# Nanobody variants against a Sphingomonadales DNA-binding protein

The starting design is a 123-residue nanobody (VHH) that sits against a DNA-binding protein from Sphingomonadales, using mainly CDR3 and CDR1.

Target sequence, possibly one domain of the protein: MSTQRLTQVEPAVVNKMAAMLKSQKPEVIQNHFGIGLNTWVKLREGKAIRHSVAVRLLQRLQKDELI

Starting design: EVQLVESGGGLVKPGGSLRLSCAASGRTFGIATMAWFRQAPGKEREFVSAIRYDGSTDYADSVKGRFTISRDNAKNSLYLQMNSLRAEDTAVYYCAASFLNDLEGYYPFDFYWGQGTLVTVSS

Structure prediction before any mutation:
């Protein structure tokens, strides 16, 4: 099965992520969430991202007990 | 962790009603899309209904007008009111939660699942 499918991370999850950041500089985002700036911008705009990226992000957030 | 426990299943005659409940634990209930799926014997799990964190809802065509989904965020509870039940509604009903919104539909791999509650509709 292809990993090209796009999915939206629920906006409420993204709002919670934004509340955790001291700043939105790329290195802070990478350190907290393991994602790049382009992905972060898509998330904040409510745009779909690759499903594999979304799953990895959610697994990290749950492992860290942030959601 | 996400834990979901369904209740309210049972035996009911055609035309009857049941109300299913799902108790959720953890901090995720208020930010997730909550849903009901069902699985009849020998069939794949199928979508029944969803309710998003903003209160918007979706229903499978086969249950529209008969089933009503609702949530109570203060009690971390999801409900399914099932009216005008038919034999073809017989299935194990699953409570489910997702942090992902699939624009093309409801993709089962994106959900966390309860253990299910059996609904039998029989004369």
């Amino acid at each position: 099965m292809s990993t090209q499918r796009l999915t939206q991370v629920e906006p409420a999850v993204v709002n919670k992520m934004a509340a955790m950041l001291k700043s939105q500089k790329p290195e802070v985002i990478q350190n907290h969430f393991g994602i790049g700036l382009n992905t972060w911008v898509k998330l904040r705009e409510g745009k779909a991202i690759r499903h594999s990226v979304a799953v990895r992000l959610l697994q990290r957030l749950q492992k860290d007990e942030l959601i | 962790e996400v834990q979901l426990v369904e209740s309210g299943g049972g035996l009911v005659k055609p035309g009857g009603s049941l109300r299913l409940s799902c108790a959720a634990s953890g901090r995720t209930f208020g930010i997730a899309t909550m849903a009901w799926f069902r699985q009849a014997p020998g069939k794949e799990r199928e979508f029944v209904s969803a309710i998003r964190y903003d209160g918007s809802t979706d229903y499978a065509d086969s249950v529209k007008g008969r089933f009503t989904i609702s949530r109570d965020n203060a009690k971390n509870s999801l409900y399914l009111q099932m009216n005008s039940l038919r034999a073809e509604d017989t299935a194990v009903y699953y409570c489910a939660a997702s942090f992902l919104n699939d624009l093309e539909g409801y993709y089962p791999f994106d959900f966390y699942w309860g253990q299910g509650t059996l609904v039998t509709v029989s004369s």

Residues are numbered sequentially along each chain, without an antibody numbering scheme. In CDR3, the backbone of F99 and N101 hydrogen-bonds to a target loop at T7, Q8 and E10, while the side chains of F99 and L100 cover a hydrophobic patch around target L58. Binder D102, Y107 and D110 gather around target R5, and binder Y112 reaches target Q62. From the other CDRs, T33 hydrogen-bonds to target E10, and I31 and Y53 lie against the helix carrying target A12.

All structures and effects on binding described here are computed predictions, not measurements.

## D110Q

D110Q is predicted to weaken binding relative to the starting design. The CDR3 aspartate forms a salt bridge with target R5 and a hydrogen bond with target H51. Glutamine is longer and lacks the charge that pairs with arginine, which may explain the loss, but the mutant cannot be placed reliably on the target. D110 stays.

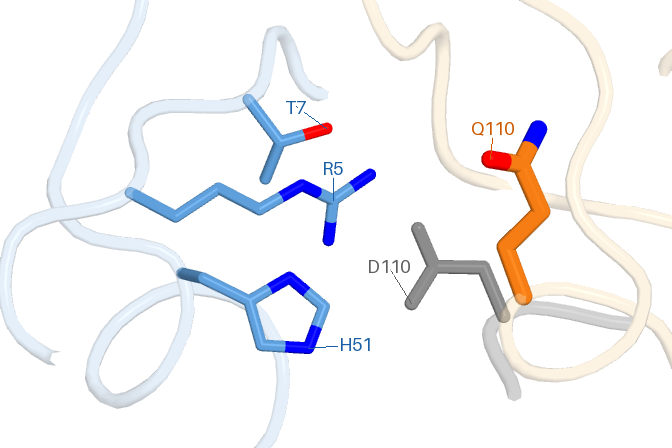
D110Q beside target R5, T7 and H51, with the old side chain in gray, the new one in orange and target residues in blue. Each close-up shows one of several predicted models, with close polar atoms joined by dashes; a bond that most other predictions lack is treated as absent in the text.

## D102S

The D102S mutant outperforms the starting design in silico and becomes the best design so far. It gives up a CDR3 salt bridge with target R5 for a serine that only grazes R5 and T7. The contacts do not explain the gain, though an acid here may cost more to strip of water than its salt bridge repays.

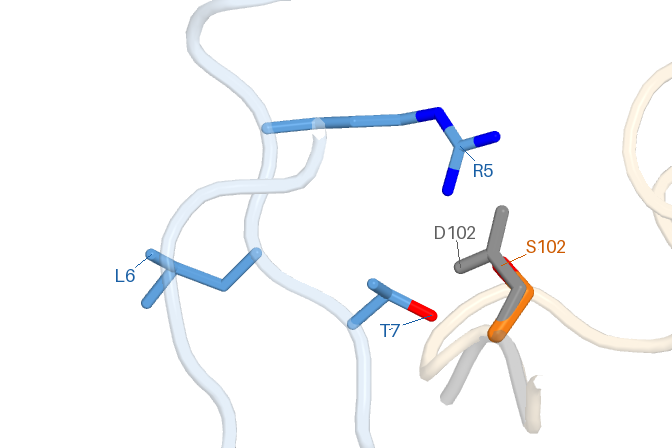
D102S beside target R5, L6 and T7.

## N101Y

N101Y is predicted to leave binding about the same, and is not kept. Tyrosine preserves this CDR3 position's backbone hydrogen bonds to target T7 and Q8. The asparagine's side-chain bonds to Q8 and E10 give way to packing against Q8, and binder R52 gains a salt bridge with target E10. These gains and losses may roughly cancel.

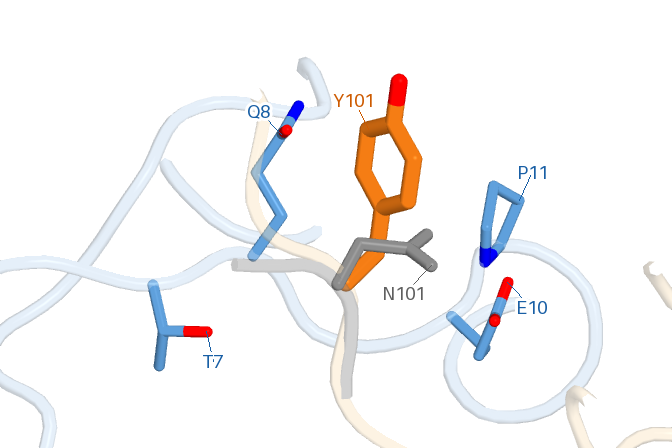
N101Y with target T7, Q8, E10 and P11.

## F29G/Y107D

With F29G/Y107D, the nanobody is expected to be a much weaker binder, so both changes are dropped. F29 in CDR1 has no lasting target contact, while Y107 in CDR3 rests against target R5. The mutant's placement is uncertain. Glycine could loosen CDR1, and aspartate removes the ring beside the arginine, but the two effects cannot be separated.

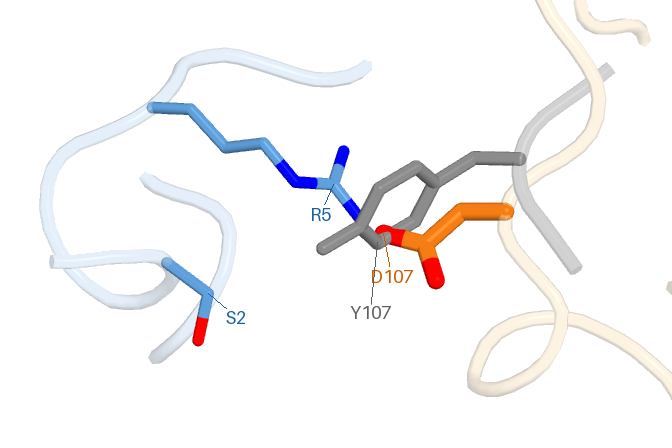
Y107D near target S2 and R5, with the mutant laid onto the earlier design's pose.

## S98E/Y112R

S98E/Y112R underperforms the best design so far by a wide margin in silico and is set aside. Of these CDR3 residues, S98 brushes target E10 and Y112 hydrogen-bonds to target Q62. No dependable binding geometry emerges for the mutant. A glutamate might repel E10, and an arginine might fail to reproduce the tyrosine's bond; either or both could be responsible.

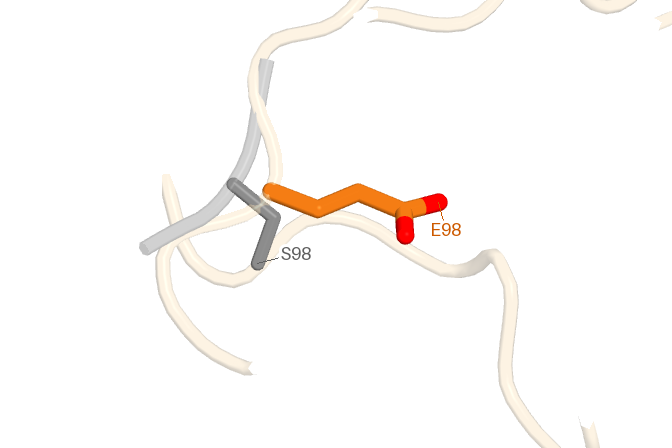
S98E laid onto the earlier design's pose, with no target residue close enough to be drawn.

## T28V/I31M

Together, T28V/I31M are predicted to strengthen binding, and both CDR1 changes are carried forward. Beforehand, T28 lies against target K16 and I67, and I31 against target A12 and V13. Afterwards V28 makes no consistent contact, while M31 reaches A12, V13, K16 and I67. A long, flexible methionine plausibly suits this largely nonpolar surface, although this mutant alone cannot assign the credit.

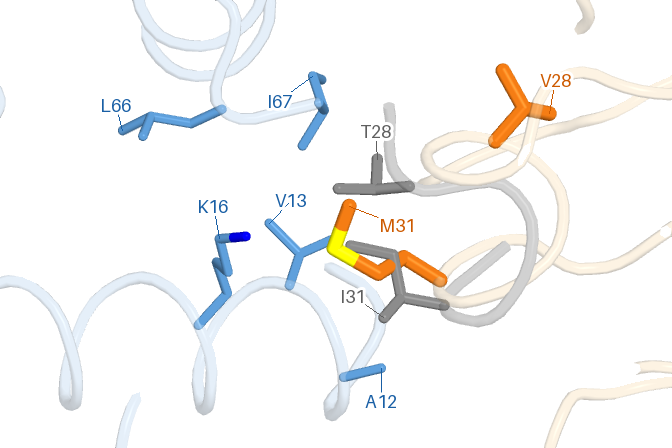
T28V/I31M with target A12, V13, K16, L66 and I67.

## D110E

D110E is expected to give a weaker binder and is not adopted. Glutamate keeps the negative charge, yet loses the salt bridge with target R5 and the hydrogen bond with H51, leaving only faint contact with T7 and H51. Charge alone therefore seems insufficient: the extra methylene probably carries the carboxylate out of position.

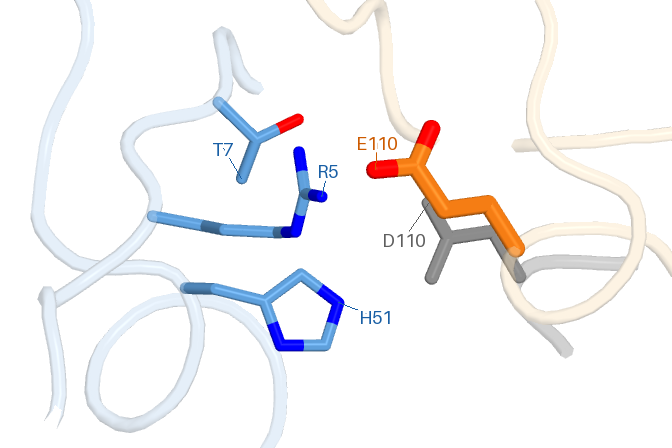
D110E beside target R5, T7 and H51.

## G30F/N101L

In silico, G30F/N101L underperforms the best design so far, and neither change is kept. Position 30 in CDR1 only skims target A12, whether it is glycine or phenylalanine. L101 retains the backbone bonds to target T7 and Q8 but replaces the side-chain hydrogen bonds to Q8 and E10 with packing. Since N101Y loses those bonds at no clear cost, removing the flexible glycine may matter, but neither change is tested alone.

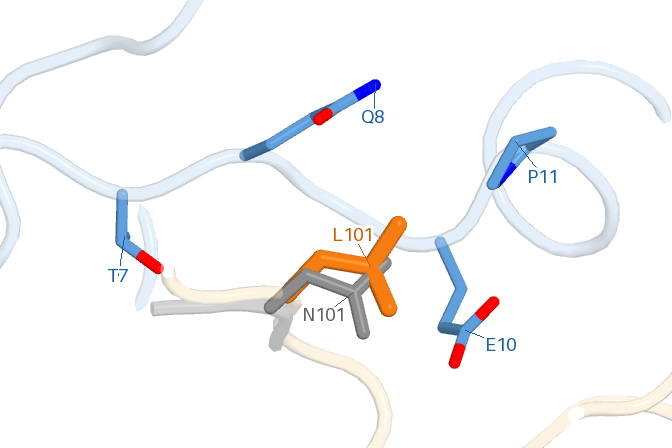
N101L with target T7, Q8, E10 and P11.

## L100Q

L100Q is predicted to weaken binding sharply, so leucine stays. This CDR3 side chain nestles against target T7, V9 and L58, between the binder residues that bond to the target loop's backbone. With glutamine, the complex cannot be modelled with confidence. The likely reason is the cost of burying a polar amide against a hydrophobic patch.

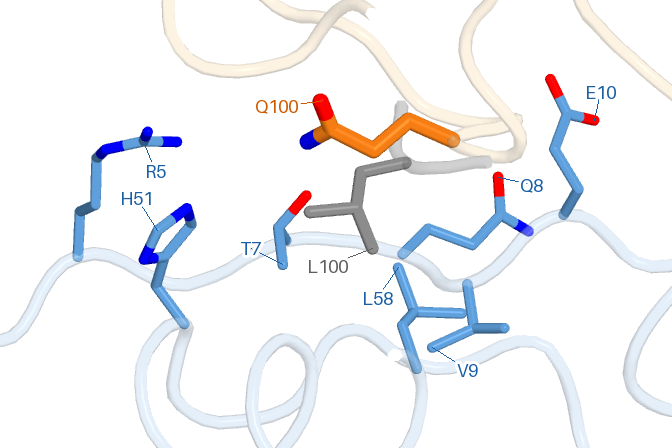
L100Q laid onto the earlier design's pose, among target residues including T7, V9 and L58.

## S102E

The S102E mutant is expected to be a weaker binder, and serine is retained. Where serine has marginal contact with target R5 and T7, glutamate hydrogen-bonds to T7, and binder N101 gains packing against target Q8. These added contacts do not account for the result. Both aspartate and glutamate fare worse than serine, which suggests that a small neutral residue suits the position better than an acid.

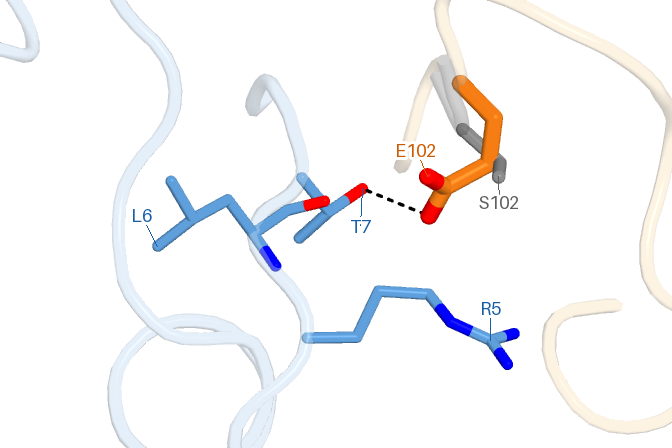
S102E beside target R5, L6 and T7.

## F109S

F109S outperforms the best design so far in silico and is carried forward. The CDR3 phenylalanine leans on target H51, whereas serine loses that contact and just reaches target R5. The contacts offer no clear reason for the gain. One possibility is that a smaller residue lets neighbouring D110 settle more easily against R5 and H51.

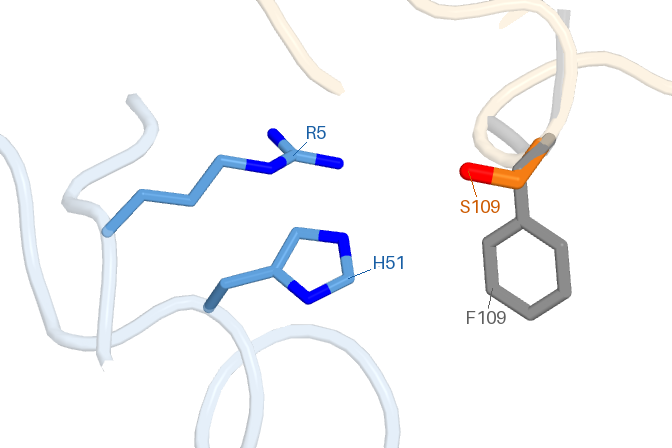
F109S with target R5 and H51.

## Y107S

Y107S is predicted to weaken binding and is dropped. Tyrosine lies against target R5, and serine exchanges that packing for a hydrogen bond to the same residue. An aromatic ring offers arginine a broad face, which appears to be worth more here than a small polar contact that competes with water.

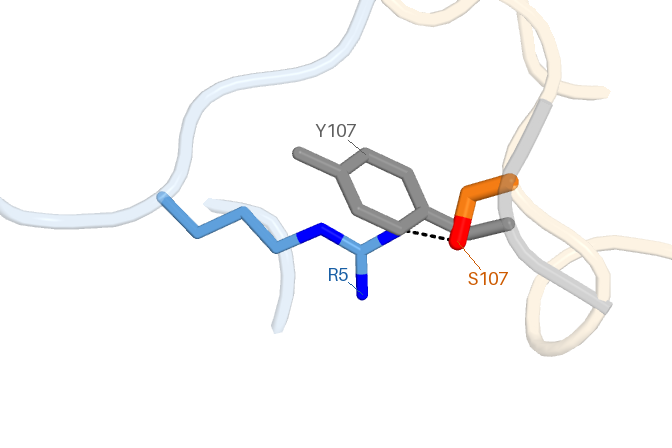
Y107S next to target R5.

## Y53M

With Y53M, the design is expected to be a stronger binder, and it becomes the best design so far. By this stage the CDR2 tyrosine has only glancing contact with target E10 and A12, and methionine keeps just a light touch on E10. No new interaction explains the improvement.

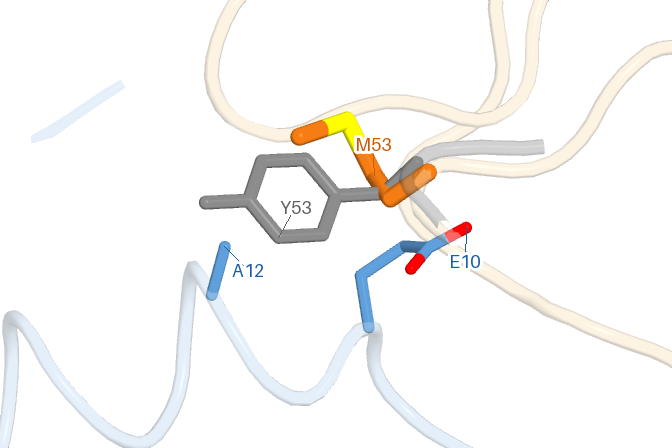
Y53M near target E10 and A12.

## R27L

R27L underperforms heavily in silico, so arginine stays. In CDR1, R27 hydrogen-bonds to the backbone of target E65 and lies along I67. Leucine cannot make that side-chain bond and only grazes target Q62 and I67.

The effects spread through the interface. Binder M31 loses contact with target I67, and the hydrogen bonds from binder N101 to target E10 and from binder Y112 to target Q62 disappear. Binder G26, V28 and M53 gain contacts with target Q62, I67 and A12 respectively, apparently without making up the loss. R27 may thus help hold the whole nanobody in position.

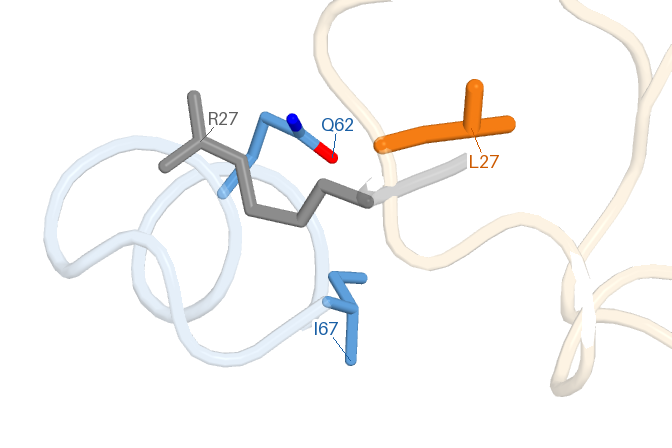
R27L near target Q62 and I67, with the old binder laid onto the new pose.

## E104A

E104A performs on a par with the best design so far in silico and is not taken up. The CDR3 glutamate has only slight contact with target R5, and alanine has no persistent contact. Being near the arginine does not seem enough to make an acid useful.

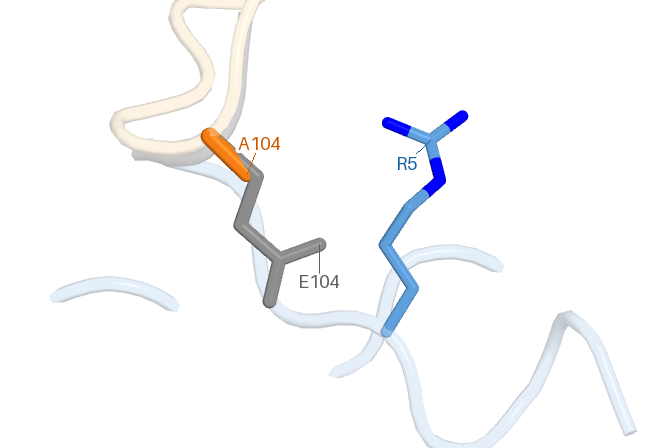
E104A near target R5.

## M31I

M31I, a return to the starting residue, is predicted to weaken binding. Isoleucine still meets target A12, V13 and I67 but no longer reaches K16. Because V28 is unchanged, this comparison isolates position 31 and supports the idea that methionine's extra reach helps. M31 is kept.

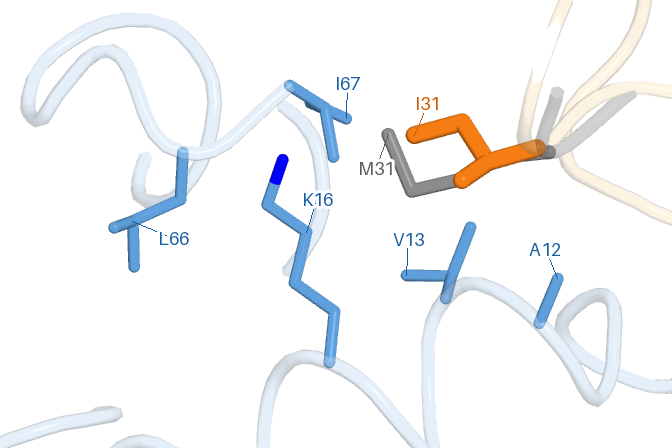
M31I with target A12, V13, K16, L66 and I67.

## D110N

The D110N mutant is expected to be a far weaker binder and is discarded. Asparagine has nearly the shape of aspartate but no charge, and the bonds to target R5 and H51 fade to light contact. Binder N101 also loses its backbone hydrogen bond to target T7, while binder L100 gains contact with target A54. Taken with D110Q and D110E, this suggests that the site needs both the charge and the short length of aspartate.

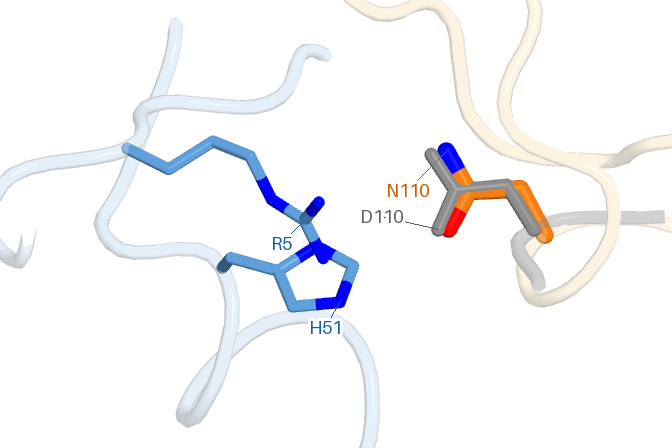
D110N beside target R5 and H51.

## N101I

N101I leaves predicted binding essentially unchanged, and asparagine stays. The backbone bonds to target T7 and Q8 persist, while packing against Q8 and E10 replaces the side-chain hydrogen bonds. As with tyrosine, the position appears to contribute chiefly through its backbone.

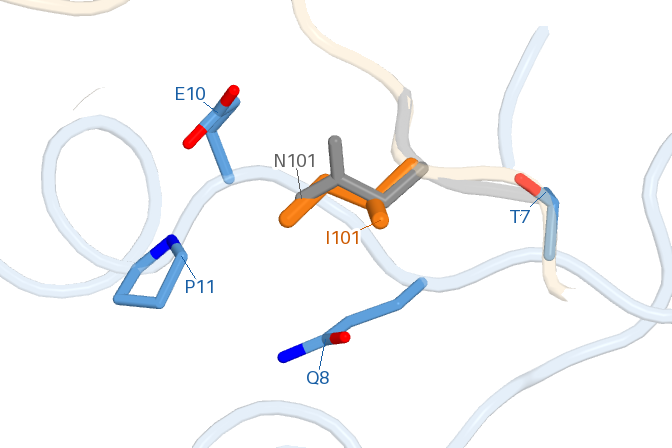
N101I with target T7, Q8, E10 and P11.

## T28V/I31M/Y53M/D102S/F109S

The best design overall carries T28V/I31M/Y53M/D102S/F109S. It far outperforms the starting design in silico, and its interface is modelled with confidence.

Final design: EVQLVESGGGLVKPGGSLRLSCAASGRVFGMATMAWFRQAPGKEREFVSAIRMDGSTDYADSVKGRFTISRDNAKNSLYLQMNSLRAEDTAVYYCAASFLNSLEGYYPSDFYWGQGTLVTVSS

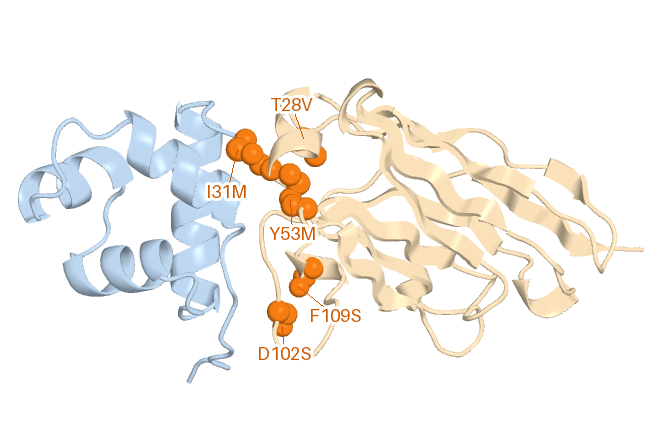
The final complex, with the target in pale blue, the binder in pale orange and side chains that differ from the start as orange spheres.

## What this target wants from a binder

The predictions favor a CDR3 whose backbone, at F99 and N101, pairs with the target loop from T7 to E10, supported by binder T33. Hydrophobic F99 and L100 cover the patch around target L58. Target R5 is best met by an aspartate at binder position 110, which also bonds to target H51, and by an aromatic ring at 107. Toward the target's C-terminus, binder R27 bonds to the backbone of E65 and binder Y112 to Q62, while a methionine at 31 spans target A12, V13, K16 and I67.

The predictions also prefer serine at binder positions 102 and 109 and methionine at 53, though these make little contact, and they tolerate tyrosine or isoleucine at 101 and alanine at 104. They disfavor a polar amide at 100, an acid at 102, a longer or neutral residue at 110, and loss of the arginine at 27 or the ring at 107. An added hydrogen bond or salt bridge does not by itself signal stronger predicted binding.